# Side-chain substitutions in a minibinder against a Pseudomonas substrate-binding protein

Exposed strand edges need hydrogen-bond partners, while the nonpolar side chains beside them need cover that accommodates nearby charges. This site, on a transporter substrate-binding domain-containing protein from Pseudomonas tohonis, poses both problems.

Target sequence: MELVTLPAKRILWQMQNENRAHCSVGWIRTAERARFAHFSLPIRPPLSLVVVTSSHALPRLIGFKSLRQLMADPQLRLGVSEGFSYGEELDRRIAGMGKAVVPSNQPPIDQLRLLASNRFDYTLSDPYDFRWAAGQPGYALQALVRLEFPDMPPGRPRHLMCSHALSAATLERIDQAIQRIGKGGDR

Starting 64-residue minibinder: MIFIFGEGGELLIKLTPEDEDLFILFIKILFFTSKKERKAAAKIFEKRSKIKLPKSIEKFFKKR

Computed backbone of the complex, before any changes:
Amino acid sequence: MELVTLPAKRILWQMQNENRAHCSVGWIRTAERARFAHFSLPIRPPLSLVVVTSSHALPRLIGFKSLRQLMADPQLRLGVSEGFSYGEELDRRIAGMGKAVVPSNQPPIDQLRLLASNRFDYTLSDPYDFRWAAGQPGYALQALVRLEFPDMPPGRPRHLMCSHALSAATLERIDQAIQRIGKGGDR
Amino acid sequence: MIFIFGEGGELLIKLTPEDEDLFILFIKILFFTSKKERKAAAKIFEKRSKIKLPKSIEKFFKKR
């Protein structure tokens, strides 16, 4: 068993191009990804994302009544992590935003650091990521503001994503383990 | 590093057939609701696998 740290795009590339048994934790299932990978049962209940902005950018965002209106404004730039999914609905909106999207290879948690450098005006964050980052040095969360919008799409469940080279028997054992723990654990 | 925040981690896990029991133990660590049980299972996993679990996995432990 080997653990390798790679950017999300490299993990996706290896799952598509290497005939090896691989798994990665915490992926949203999408139709595109399901063509080259198997997804376990959910490993985490879904949570809706929140908008995070800086205190510097906040005056430019505070007037928006909906997420749709915010994402339609070409003057406000959204930071996104390359190779990640925000759920199929938000992914479709992001794909239509053109130059208003600022992509990077940084994971979503590190987008919170990039906000302080004014690389973009807002990002989409898991609320647990934001809460956890508040307890860690180097995130400077005092300068960051959460905004909630009534039209935020429902959060998507997280899965193990495994290459098709993983045996069907192993996939069944994974799902059985998830079912036993999930039914006995918190919801 | 296991990335559970927002979307999938930066962690790729390469498996052989011999690793299945270790990998199932790793999955159980992610889902244990008791902090005590998670710490105990993580100790067993690190001892058996010789792999140090990343600190980012602790975010999953704080579900309670």

All structures and binding outcomes here are computed rather than measured, and may be mistaken. In the starting model, a binder strand pairs with target strands around Val4 and Cys23, and the binder's first helix lies against the target helix bearing Ile174. Each variant alters the working design, meaning the best binder so far.

## Ile2→Pro

Binder Ile2, in the opening loop, rests against target Val25. With proline, predicted affinity rises, and the substitution is kept. Pro2 has no stable partner, but binder Pro54 now meets target Leu3. A stiffer loop may help indirectly.

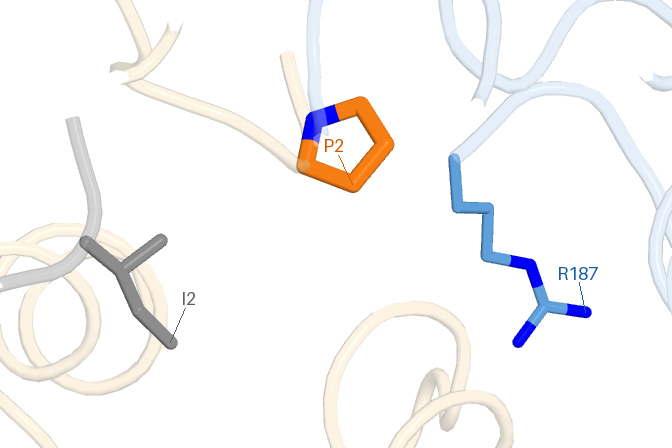
Ile2→Pro near target Arg187, with the old binder overlaid on the new pose (old side chain gray, new orange, target residues blue). Throughout, dashed lines are the polar contacts of just the one model drawn; the text goes by what most predictions agree on, which may be fewer bonds.

## Phe3→Ser/Leu12→Asp/Ile13→Val

Loop residue Phe3 touches target Ile43 and Arg44. In the binder strand, Leu12 contacts target Leu6, Ile11 and His22, and Ile13 contacts target Met1 and Leu3. The variant is a better predicted binder and becomes the working design.

In a shifted pose, Ser3 hydrogen-bonds to target Thr5 and Asp12 to target His22, while Val13 keeps isoleucine's partners. Binder Leu11 gains a backbone hydrogen bond with target Val25. Improved strand pairing may contribute, but no single substitution can be credited.

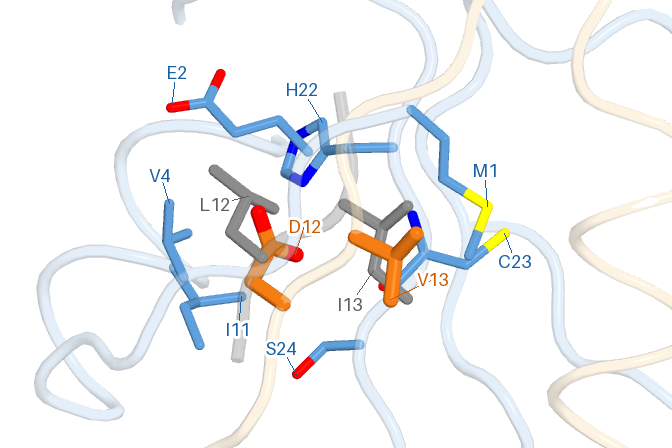
Leu12→Asp/Ile13→Val beside target Met1, Val4, Ile11, His22 and Cys23.

## Leu15→Phe/Phe31→Leu

Leu15, just past the binder strand, touches target Met1 and Ala21; Phe31, in the first helix, touches target Val25 and Ile43. The pair brings a predicted gain and is carried forward.

Phe15 retains the backbone bond to target Ala21 and reaches target His22, Cys23, Leu166 and Thr170. Leu31 sits among target Ile43, Ile178 and Ile181. Either or both may fill nonpolar space better.

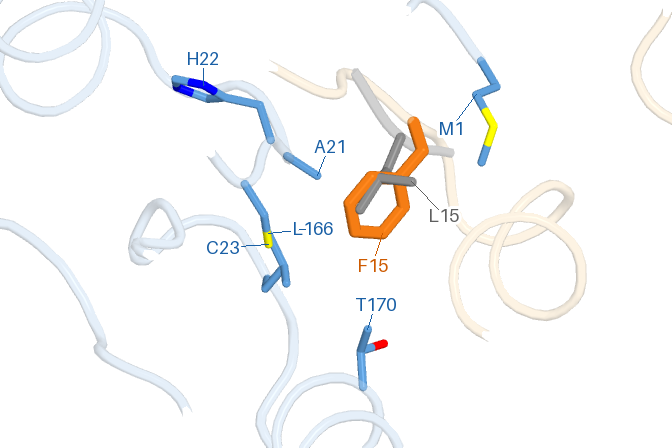
Leu15→Phe among target Ala21, His22, Cys23, Leu166 and Thr170.

## Glu10→Lys/Asp19→Gln/Ile24→Leu

Strand residue Glu10 pairs with target Leu6 and touches target Ala8 and Trp27. In the first helix, Asp19 hydrogen-bonds to the backbone of target Met1, and Ile24 contacts target Arg173 and Ile174. Predicted affinity falls sharply. No reliable pose emerges, so contacts cannot show which substitution is responsible.

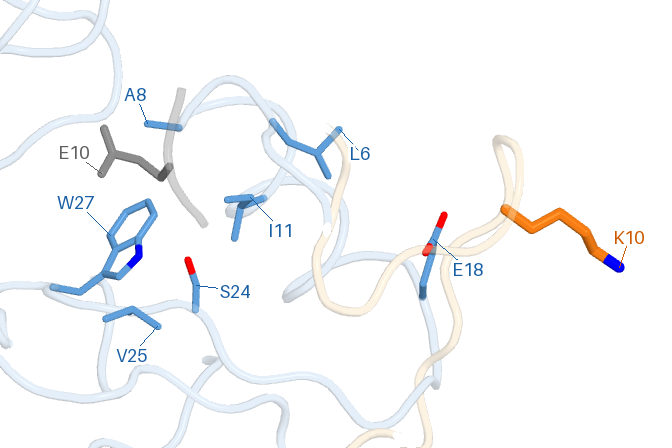
Glu10→Lys, overlaid on the earlier design's pose, near target Leu6, Ala8 and Trp27.

## Ile24→Leu

Here Ile24, against target Arg173 and Ile174, changes alone. Predicted affinity is lower, and isoleucine stays. Leucine keeps both partners, but binder Ile27 loses target Ile174, suggesting that the altered branching disturbs packing between the helices.

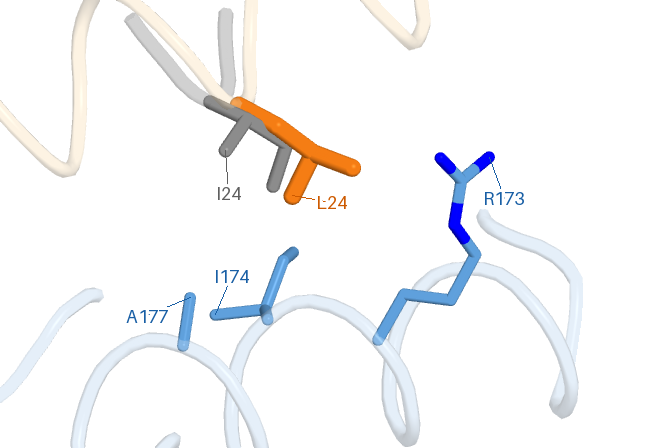
Ile24→Leu beside target Arg173, Ile174 and Ala177.

## Glu10→Lys/Lys14→Val/Ile27→Leu

Glu10 lies against target Ala8 and Trp27. Further along the strand, Lys14 hydrogen-bonds to target Gln14 and touches target Arg20 and His22; helical Ile27 meets target Leu160 and Ile174. The result is a predicted loss.

Lys10 adds contacts with target Phe84 and Gly26 but approaches the like-charged target Arg158. Val14 gives up target Gln14 and Arg20, while Leu27 keeps isoleucine's partners. Repulsion and the missing hydrogen bond are both plausible causes.

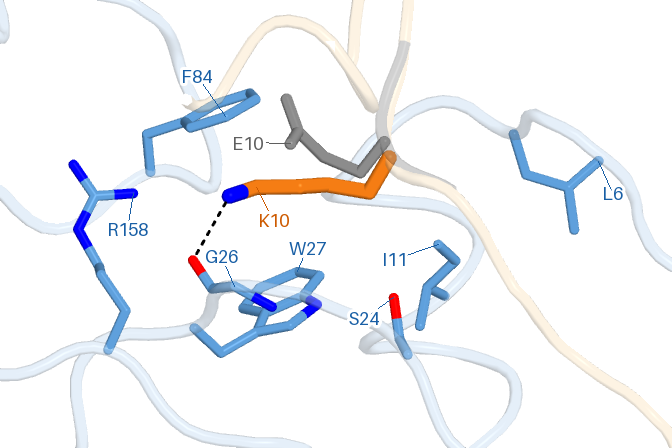
Glu10→Lys with target Gly26, Trp27, Phe84 and Arg158.

## Phe5→Asp/Leu31→Gln/Phe45→His

Loop residue Phe5 touches target Arg113, Leu31 covers target Ile43, Ile178 and Ile181, and Phe45, in the second helix, meets target Met1. Predicted affinity is essentially unchanged, and the working design stands.

Asp5 and His45 have no lasting contacts. The pose shifts, and Gln31 hydrogen-bonds with target Arg44 and Ala177, which may offset the lost nonpolar packing.

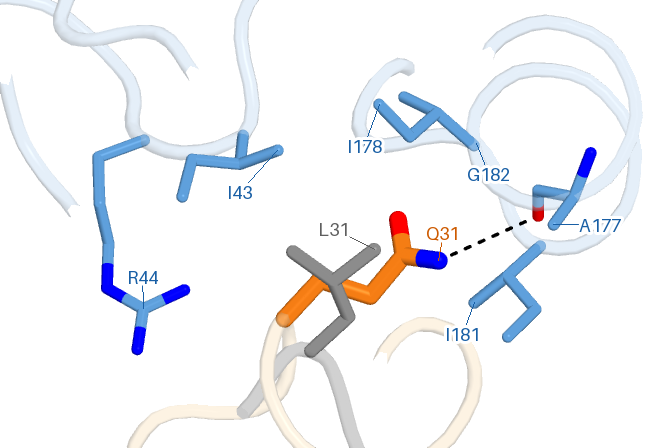
Leu31→Gln near target Ile43, Arg44, Ala177 and Ile181.

## Met1→Gly

The binder's own Met1 has no stable contact with the target. Glycine leaves predicted affinity about the same and is not adopted. It also finds no partner, consistent with a terminus that contributes little.

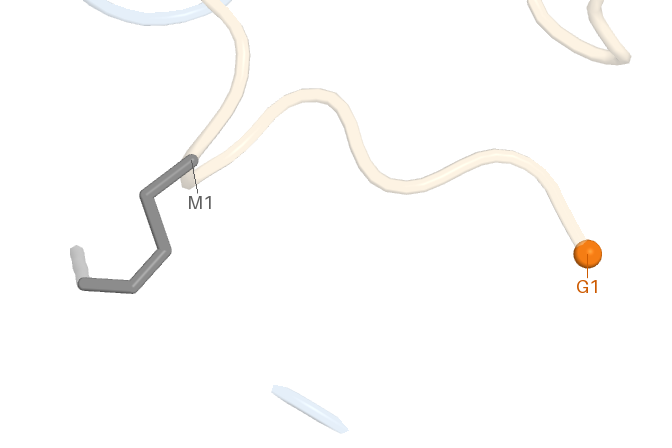
Binder Met1→Gly, with the old binder overlaid on the new pose and no target residue close enough to draw.

## Glu7→Trp

Glu7, in the loop before the binder strand, only grazes target Thr5. The tryptophan variant is a poorer predicted binder. Trp7 reaches target Tyr86, Pro108 and Arg158, but binder Ile27, Lys59 and Lys63 lose target Ile174, Trp132 and Tyr128, respectively. Accommodating the large ring may cost more than it returns.

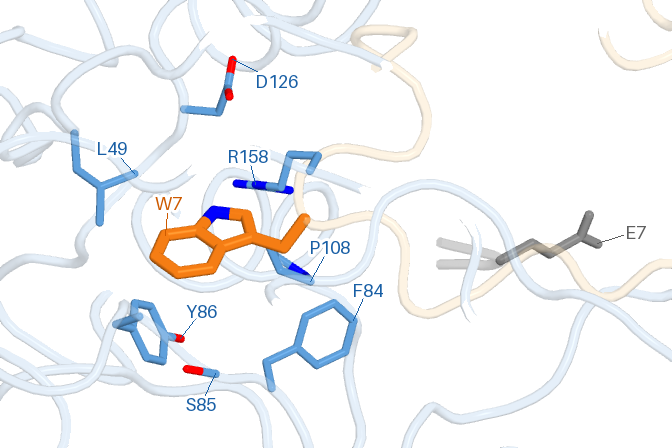
Glu7→Trp near target Tyr86, Pro108 and Arg158, with the old binder overlaid on the new pose.

## Val13→Ile

This substitution restores the starting residue where Val13 touches target Met1 and Leu3 and pairs with target Cys23. Predicted affinity falls, so valine remains. Isoleucine has the same partners, but contacts elsewhere disappear, including binder Glu10 with target Ala8. The extra carbon may crowd the paired strands.

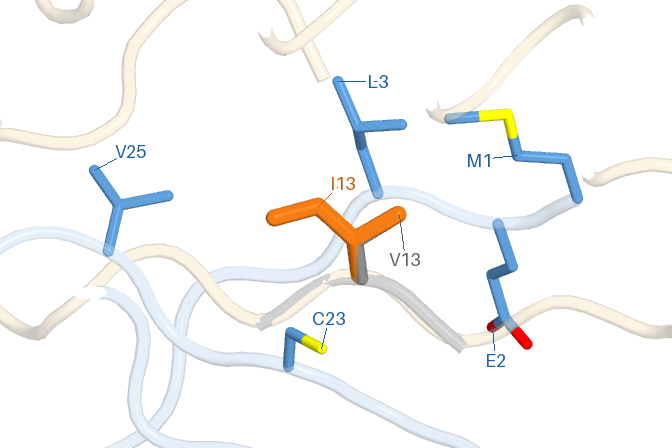
Val13→Ile among target Met1, Leu3, Cys23 and Val25.

## Glu10→Ser/Leu11→Ser/Lys28→Tyr

Glu10 pairs with target Leu6, neighboring Leu11 covers target Val25, and Lys28, in the first helix, touches target Ile181. A large predicted loss follows.

The pose shifts, and Ser10 loses the backbone pairing along with target Ala8 and Trp27. Ser11 keeps its backbone bonds but no longer covers the valine, while Tyr28 adds target Ala177. Adjacent serines probably support the strand poorly, although the tyrosine may share responsibility.

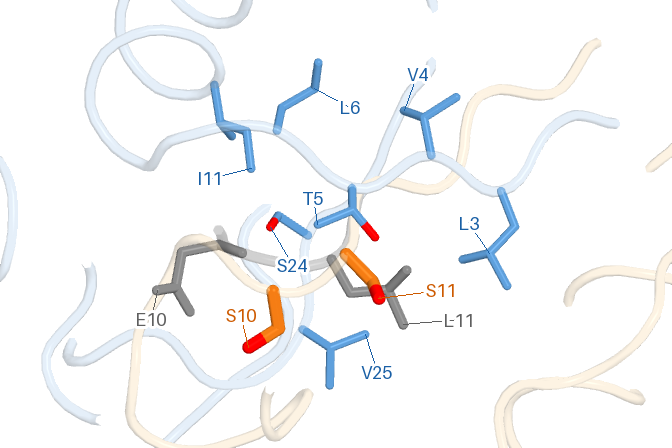
Glu10→Ser/Leu11→Ser beside target Val4, Thr5, Leu6, Ser24 and Val25.

## Glu10→Lys/Lys14→Val

Glu10, beside target Ala8 and Trp27, and Lys14, bonded to target Gln14, now change with binder Ile27 intact. Predicted affinity is lower than the working design's. Lys10 again approaches target Arg158, and Val14 lacks the side-chain hydrogen bond. Ile27→Leu is therefore not required for a loss.

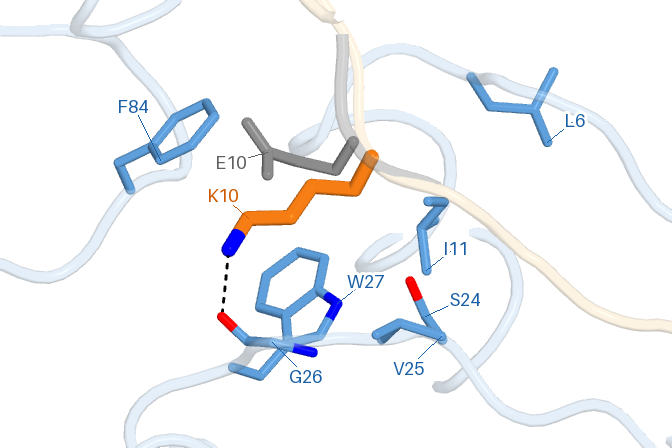
Glu10→Lys near target Leu6, Gly26, Trp27 and Phe84.

## Asp19→Leu

Binder Asp19 lies against target Met1 and hydrogen-bonds to its backbone. With leucine, predicted affinity is far lower, and the complex has no dependable pose.

Leucine's side chain cannot form that bond. The earlier variant containing Gln19 also lacks a reliable pose, which fits a preference for a short, charged acceptor at the target chain's amino terminus, although glutamine is not tested alone.

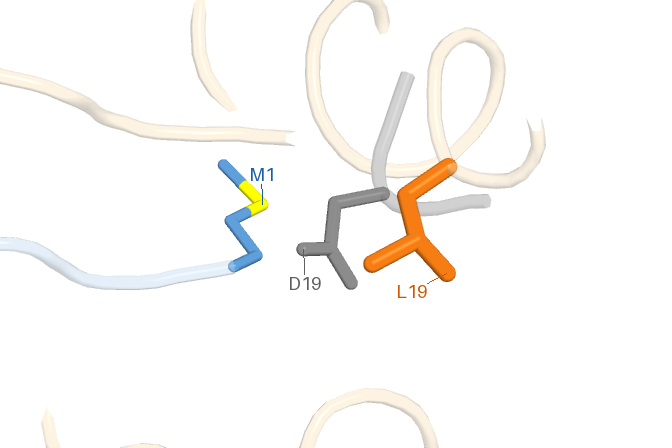
Asp19→Leu beside target Met1.

## Met1→Gly/Glu10→Lys

Binder Met1 has no regular partner, whereas Glu10 contacts target Leu6, Ala8 and Trp27. This combination is a poorer predicted binder.

Because Met1→Gly alone is neutral, Lys10 is the likely cause. It gains packing and a hydrogen bond to target Gly26, yet sits near target Arg158, and binder Lys14 loses its bond to target Gln14. Charge repulsion may outweigh the added contacts.

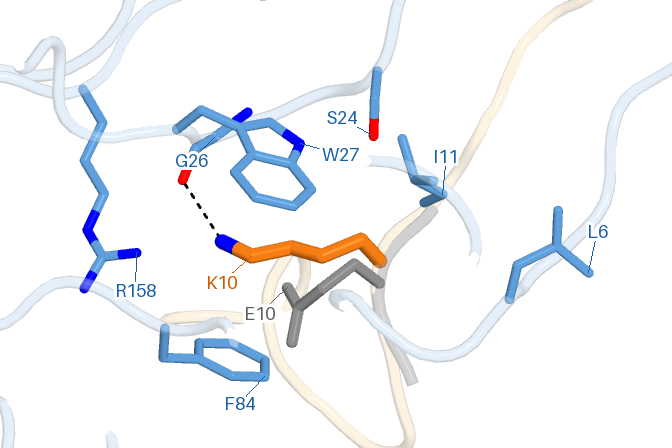
Glu10→Lys among target Ile11, Gly26, Trp27, Phe84 and Arg158.

## Glu37→Leu/Leu53→Phe/Phe60→Tyr

Glu37, in the second helix, brushes target Asp186 and Arg187; loop residue Leu53 skims target Leu3; and Phe60, in the third helix, rests on target Val25. Predicted affinity falls, and the variant is set aside.

Leu37 and Phe53 make no persistent contacts, while Tyr60 moves to target Gly26. Reduced cover of the valine may matter, but the contacts offer no clear explanation.

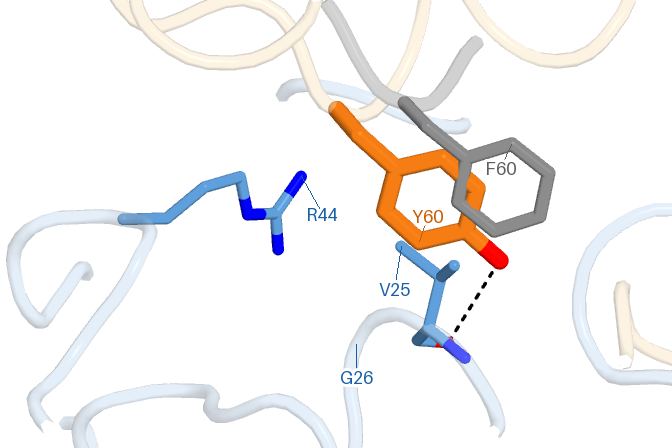
Phe60→Tyr near target Val25, Gly26 and Arg44.

## The resulting design and the site's preferences

The best design overall carries Ile2→Pro/Phe3→Ser/Leu12→Asp/Ile13→Val/Leu15→Phe/Phe31→Leu. Its predicted affinity is far higher than the starting design's, and its interface is modelled with confidence.

Final sequence: MPSIFGEGGELDVKFTPEDEDLFILFIKILLFTSKKERKAAAKIFEKRSKIKLPKSIEKFFKKR

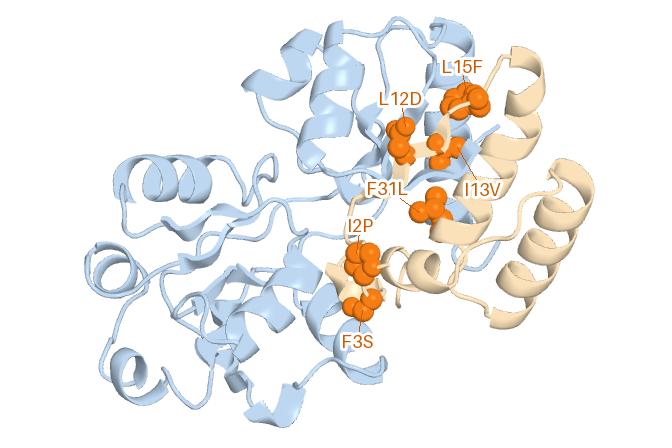
The final complex, with the target pale blue, the binder pale orange and side chains that differ from the start as orange spheres.

The predictions favor a binder whose residues 10–15 pair with both target strands. Within this stretch, valine is preferred to isoleucine at 13. The favored combination also has glutamate at 10, leucine at 11 over target Val25, aspartate at 12 bonded to target His22, lysine at 14 bonded to target Gln14, and phenylalanine at 15 reaching target Leu166.

In the first helix, they favor aspartate at 19 for the backbone of target Met1, and isoleucine at 24 against target Ile174. Nonpolar residues at 23, 27 and 31 extend the packing, although 31 accepts glutamine in one combination. Acidic residues at 20 and 21 form salt bridges with target Arg173 but are not varied.

The predictions disfavor leucine at 19 or 24, tryptophan at 7 and, on evidence from combined substitutions, lysine at 10 or serines at both 10 and 11. Added contacts are no assurance of a predicted gain when they bring like charges together or displace existing packing.